Interviewer: The target is ribosome-binding factor A from the Patescibacteria group: MEAKRLEKFQNVLKEELARAISQEIDFPKGVIATVMSVKIYSDLSWAEIFVSVIPEKESEFVLNVLKRKAYFLHQALNEKIRLRRIPRIKFLPYAGVSPQEKIEQILDEISVKESSAE

The starting nanobody, numbered sequentially along its chain, is: QVQLQESGGGLVQPGGSLRLSCAASGDVSRINFMGWYRQSPGKQRELVATIDSGGDTEHVYSVKGRFTISRENAKNAWYLQMNSLKPEDTGVYYCHALIYGQGESWGQGTQVTVSS

The two are predicted to dock like this:
């Protein structure tokens, strides 16, 4: 039961964080940042936010932008989700899948995002 | 290379005001984010305020309502107006920029001391 509630919370954070990033940050032309997964510590102290960046050479820059905005993104999540226990957030590169699988995952996330923007 | 230079620090009594200035030079066309950080003795450098290329500002809770970040695009400069200063605001204040294609740039810091 608690594991299923944690998974739901991770999905909510993923969706709301992707929305907050899209609303609050303008990345340079040709740079795409996608929240791929969220891993919340069992004690709810931290959330690791795994971000995929296209092109990959811009990953360090994008992660630096997200790191510098983390405080304000966290505030936006607190206001939107209205939970008292929004974990602190840190951004990490999304890795560990083949380039082909990574591209497919990113395309799926973009398709959902475009549908939501209607 | 973007270079940053702060000015405006000093000694002030509690309740007083200071205005910090940061002038950017070099290849300023790619500056993406600008901000102010501060470092108290024995502590890590911490965020104070940011302003993005579109002019949207953000301030941390501890300074909200007392500090205001702003910018002057014609001079490639940004400012931190600090009102109602407290001893806790004492520290070295650093100007910061994120530059697309180059990384981070930091000023050398300006001392702000709030003491009676």
């Amino acid at each position: 039961m608690e594991a299923k509630r944690l998974e739901k919370f991770q999905n909510v954070l993923k969706e709301e964080l992707a929305r907050a990033i899209s609303q609050e940050i303008d990345f340079p032309k040709g740079v795409i940042a996608t929240v791929m997964s969220v891993k919340i510590y069992s004690d709810l102290s931290w959330a690791e936010i795994f971000v995929s960046v296209i092109p990959e050479k811009e990953s360090e820059f994008v992660l630096n932008v997200l790191k510098r905005k983390a405080y304000f993104l966290h505030q936006a999540l607190n206001e939107k989700i209205r939970l008292r226990r929004i974990p602190r957030i840190k951004f990490l590169p999304y890795a560990g899948v083949s380039p082909q699988e990574k591209i497919e995952q990113i395309l799926d996330e973009i398709s959902v995002k475009e549908s939501s923007a209607e | 290379q973007v270079q940053l230079q702060e000015s405006g620090g000093g000694l002030v009594q509690p309740g007083g005001s200071l205005r910090l200035s940061c002038a950017a030079s070099g290849d300023v066309s790619r500056i993406n984010f600008m901000g102010w950080y501060r470092q108290s003795p024995g502590k890590q450098r911490e965020l104070v305020a940011t302003i993005d290329s579109g002019g949207d500002t953000e301030h941390v809770y501890s300074v909200k309502g007392r500090f205001t970040i702003s910018r002057e695009n014609a001079k490639n400069a940004w400012y931190l107006q600090m009102n109602s200063l407290k001893p806790e605001d004492t520290g070295v204040y650093y100007c910061h920029a994120l530059i697309y294609g180059q990384g981070e740039s930091w000023g050398q810091g300006t001392q702000v001391t709030v003491s009676s």

All structures and outcomes here are model predictions, untested by experiment.

The first candidate combines N32F in the binder's CDR1 with Y100F in CDR3. N32 touches the target's F61, while Y100 rests against its P28, E58 and F61 and hydrogen-bonds to that glutamate. Would the complex be more or less stable?

Designer: More stable, as modelled, so this becomes the template, our running best. F32 spreads across the target's I25, D26, F27, P28, F61 and V65, a largely hydrophobic patch that suits an aromatic ring. F100 keeps its packing but loses the hydrogen bond. The wider coverage probably helps, though neither mutation is tried alone.

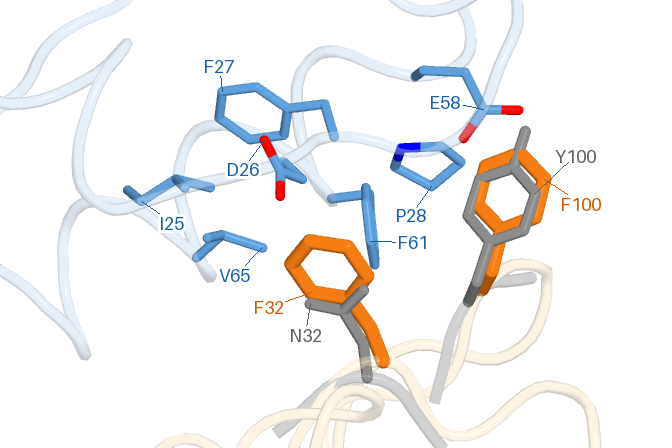
N32F and Y100F near target I25 to P28, E58, F61 and V65, with old side chains gray, new ones orange and target residues blue. The close-ups each come from a single predicted structure, whose polar contacts are dashed; the discussion ignores those that don't recur across predictions.

Interviewer: In this template, CDR1's F33 lies against the target's V65 and R68. Does F33I enhance affinity?

Designer: Yes, predicted affinity rises, and I33 joins the template. It keeps the target's V65 and trades R68 for K69. A compact, branched side chain may fit this helix face better than a ring.

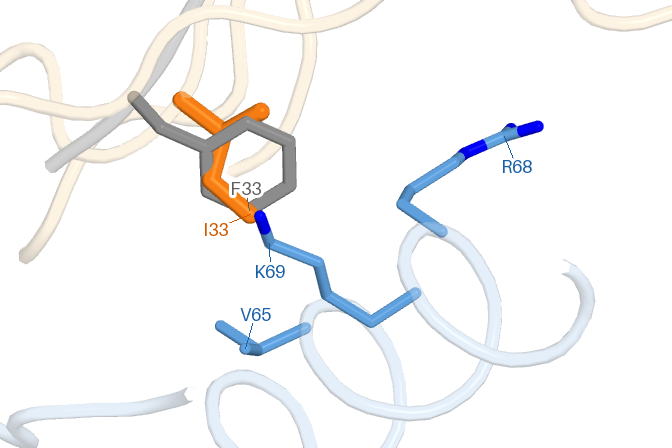
F33I with target V65, R68 and K69.

Interviewer: The binder's F100 now contacts the target's P28, V31, E58 and F61. Is F100H likely to harm binding?

Designer: No, it is likely beneficial, and it is carried forward. Histidine gives up V31 but keeps the other partners and restores a hydrogen bond to the target's E58. A small polar ring seems well suited to a spot that is partly hydrophobic and partly charged.

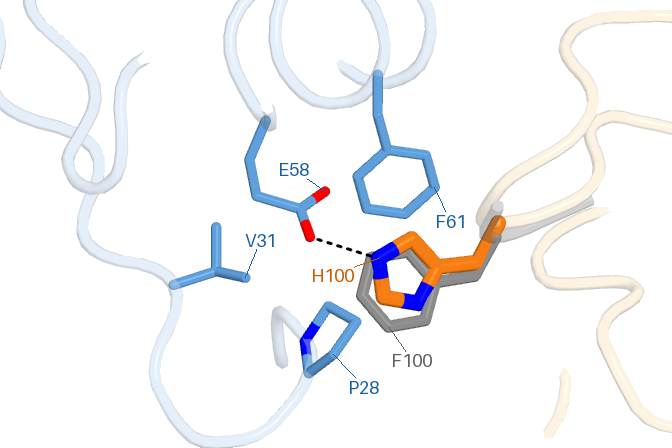
F100H with target P28, V31, E58 and F61.

Interviewer: In CDR3, L98 sits against the target's F61, N64, V65 and R68, while I99 only grazes F61. What would L98F with I99Y do to stability?

Designer: The modelled complex is much less stable, so the template stands. Both positions keep their partners, but the binder's F32, I33 and W106 lose the target's I25, K69 and R68, respectively. The binder's D56 also nears the like-charged target D26. Added bulk may shift the fit, though I can't single out either mutation.

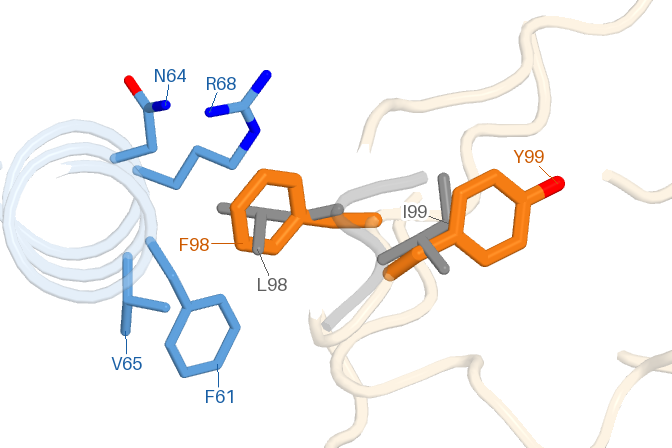
L98F and I99Y with target F61, N64, V65 and R68.

Interviewer: The binder's E58, in CDR2, forms a salt bridge with the target's K69, touches F72 and lies near the like-charged E24. H100 has its packing and hydrogen bond. Does E58D with H100L improve affinity?

Designer: No, predicted affinity is diminished. D58 keeps the same partners, and the binder's T50 gains a hydrogen bond to the target's K69. But L100 retains only the target's F61, and the binder's F32 slips off I25. The losses at position 100 are the likelier cause.

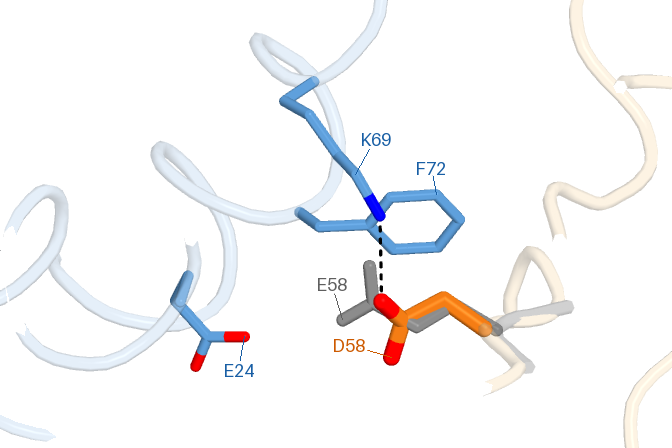
E58D with target E24, K69 and F72.

Interviewer: Is H100S harmful, given that histidine's contacts with the target's P28, E58 and F61?

Designer: Yes, it is predicted to be very harmful. Serine touches only F61. Although it can form hydrogen bonds, it is apparently too short to reach the glutamate or the proline.

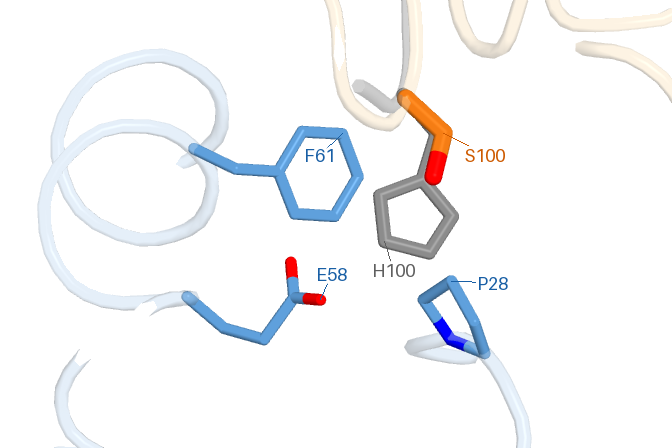
H100S with target P28, E58 and F61.

Interviewer: The binder's F32 covers the target's loop from I25 to P28, plus F61 and V65. Would F32I make the complex more or less stable?

Designer: Far less stable, by prediction. Isoleucine keeps just P28 and F61, and the binder's L98 loses the target's F61. Hydrophobicity alone seems insufficient to replace a broad ring spanning loop and helix.

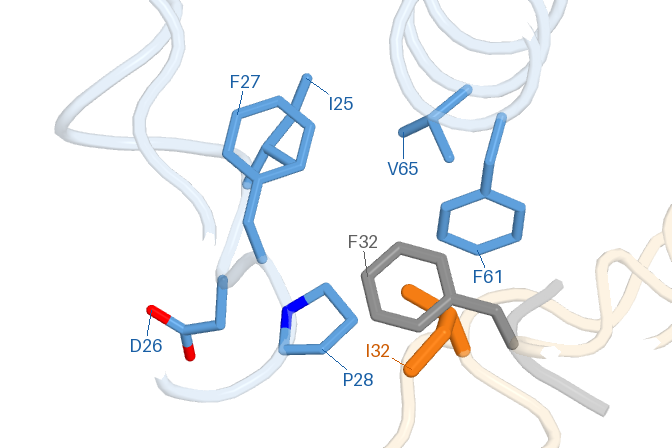
F32I with target I25 to P28, F61 and V65.

Interviewer: I99V changes the residue grazing the target's F61, and H100L the one contacting P28, E58 and F61. Does the pair bind more tightly than the template?

Designer: No, it is expected to bind much more weakly. V99 makes no lasting contact, and L100 again keeps only F61. This fits a need for the ring and its hydrogen bond, though the valine may add to the cost.

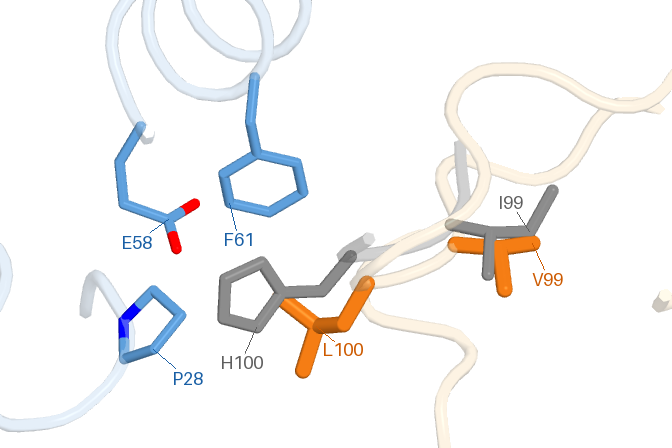
H100L and I99V with target P28, E58 and F61.

Interviewer: T50, in CDR2, just brushes the target's K69 and F72. Is T50S likely to hurt?

Designer: Yes, the predicted harm is large. Serine brushes only F72, and the binder's L98 loses the target's F61. Such small contact changes hardly explain it; perhaps threonine's branching supports the binder's own structure.

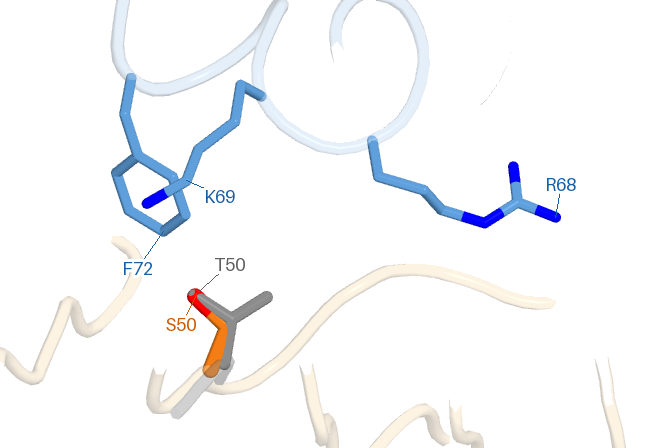
T50S with target R68, K69 and F72.

Interviewer: CDR2's H59 makes marginal contact with the target's F72. How stable would the complex be with H59M?

Designer: About equally stable in the model, so the template stays. Methionine skims F72 too, apparently gaining nothing from being more hydrophobic.

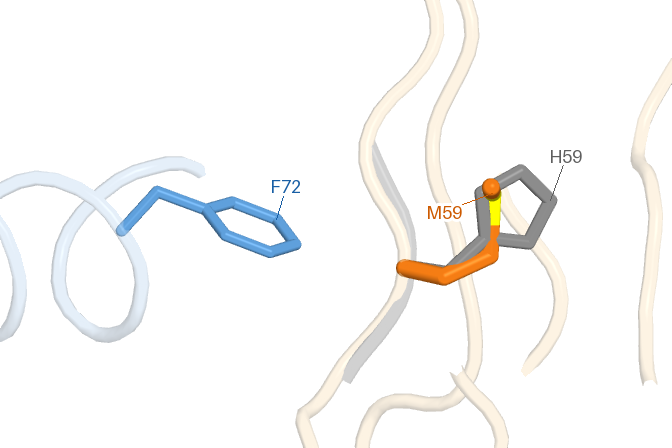
H59M with target F72.

Interviewer: CDR1's S29 has no consistent target contact, while the binder's E58 pairs with the target's K69 near E24 and F72. Does S29R with E58D raise affinity?

Designer: No, predicted affinity is comparable, and neither is kept. R29 finds no partner, D58 preserves the salt bridge, and the binder's T50 again hydrogen-bonds to the target's K69. Either acid seems acceptable, which points to H100L as the earlier problem when paired with E58D.

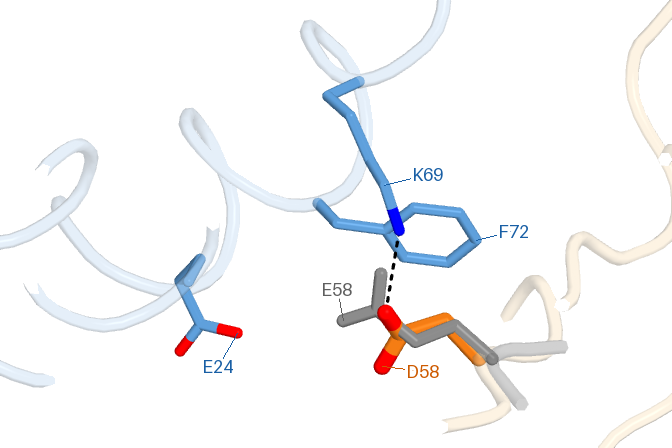
E58D with target E24, K69 and F72.

Interviewer: CDR3's E104 forms a salt bridge with the target's R68, and H100 contacts P28, E58 and F61. Is H100W with E104T likely to be harmful?

Designer: Yes, likely very harmful. Tryptophan keeps histidine's partners and hydrogen bond, but T104 scarcely reaches the target's R68. That arginine also loses the binder's W106, while gaining a hydrogen bond from framework Y37. The broken salt bridge is a plausible cause, though tryptophan's bulk may contribute.

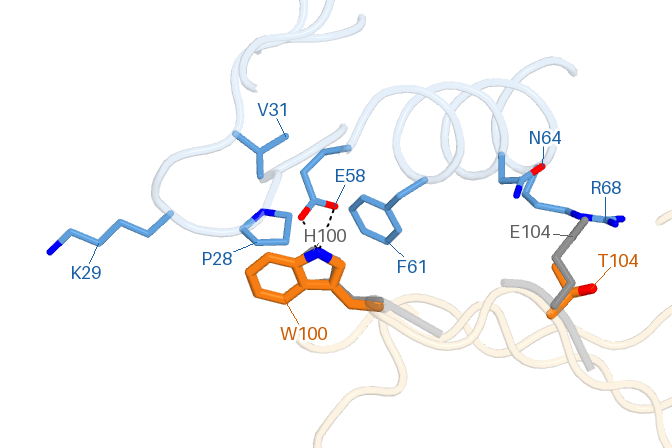
H100W and E104T with target P28, E58, F61, N64 and R68.

Interviewer: Would H59Y, at the binder position skimming the target's F72, stabilize or destabilize the complex?

Designer: Neither; computed stability is about the same. Tyrosine's contact with F72 is just as faint, so the two rings don't appear to stack usefully.

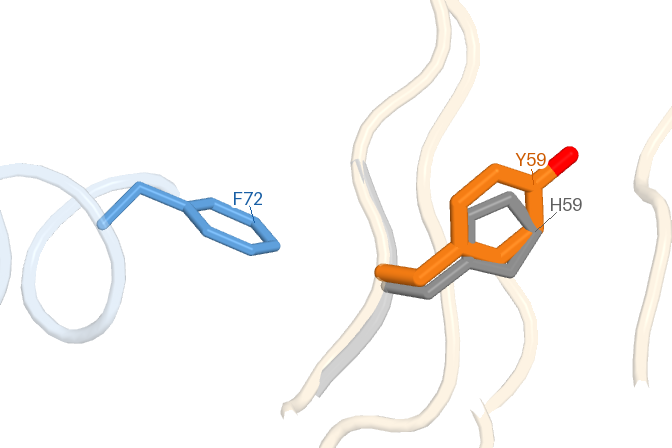
H59Y with target F72.

Interviewer: Does F32S, replacing the ring that spans the target's I25 to P28, F61 and V65, enhance affinity?

Designer: No, predicted affinity falls. Serine retains only F61, and the binder's E58 loses its salt bridge to the target's K69. Lost coverage again seems responsible, although the contacts don't explain why isoleucine fares worse still.

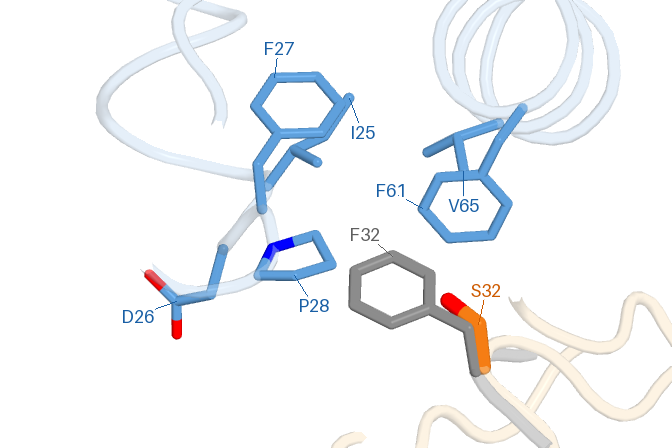
F32S with target I25 to P28, F61 and V65.

Interviewer: E104H replaces the binder glutamate paired with the target's R68. Is that detrimental?

Designer: Yes, it is predicted to harm binding. H104 settles against the target's N64 instead. The binder's Y37 packs against R68 and hydrogen-bonds to it, while W106 loses it. This single mutation suggests that those new contacts cannot replace the charge pair.

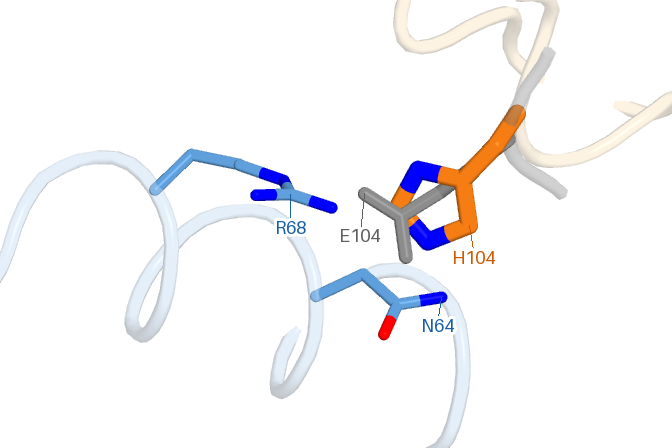
E104H with target N64 and R68.

Interviewer: With H59S trimming the binder side chain that brushes the target's F72, is the complex more or less stable?

Designer: About equally stable, as predicted. Serine still brushes F72, so the histidine ring probably contributes little.

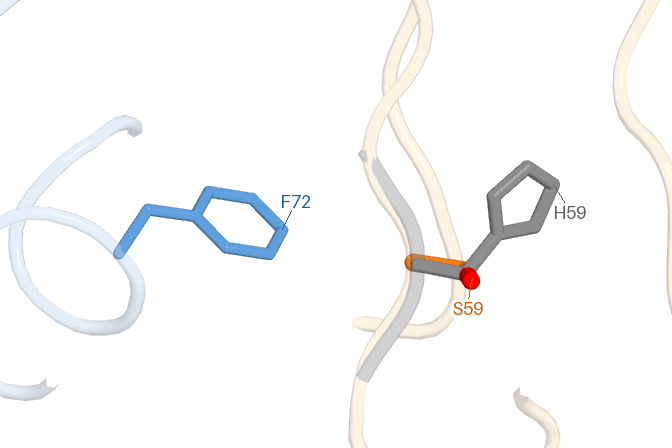
H59S with target F72.

Interviewer: Does H59W, at that same light contact with the target's F72, strengthen binding?

Designer: No, modelled binding is weaker. Tryptophan grazes the target's Y71 and F72, and the binder's Y37 gains contact with R68. The contacts offer no clear explanation, though this may be more bulk than the position tolerates.

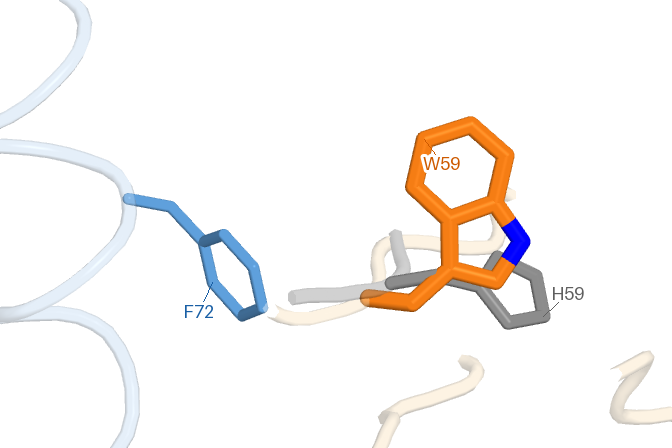
H59W with target F72.

Interviewer: Which design is best overall?

Designer: The template carrying N32F, F33I and Y100H, which is predicted to bind far better than the start, with a confidently modelled interface: QVQLQESGGGLVQPGGSLRLSCAASGDVSRIFIMGWYRQSPGKQRELVATIDSGGDTEHVYSVKGRFTISRENAKNAWYLQMNSLKPEDTGVYYCHALIHGQGESWGQGTQVTVSS

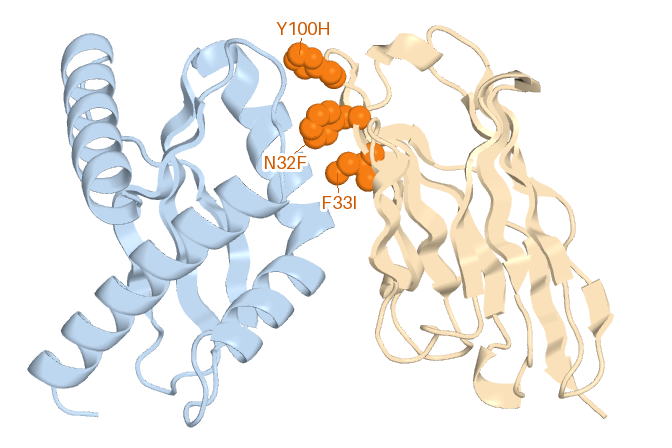
The whole final complex, with the target pale blue, the binder pale orange and side chains that differ from the start as orange spheres.

Interviewer: What does this target want from a binder?

Designer: The predictions favor a broad aromatic ring at binder position 32, spanning the target's I25 to P28 loop, F61 and V65. They prefer isoleucine to phenylalanine at 33, against V65 and K69. At 100 they favor histidine, which packs against the target's P28 and F61 while hydrogen-bonding to its E58.

Acids at binder positions 104 and 58 pair with the target's R68 and K69. The binder's L98 lies along that helix, H96 and W106 meet R68, and framework L47, V60 and Y61 hold the region around the target's Y71 and F72, though of these only L98 is varied.

The predictions argue against shrinking position 32, putting serine or leucine at 100, removing the charge at 104, enlarging 98 and 99 together, or replacing T50 with serine. Position 59 tolerates several side chains without predicted gain, but tryptophan is best avoided there.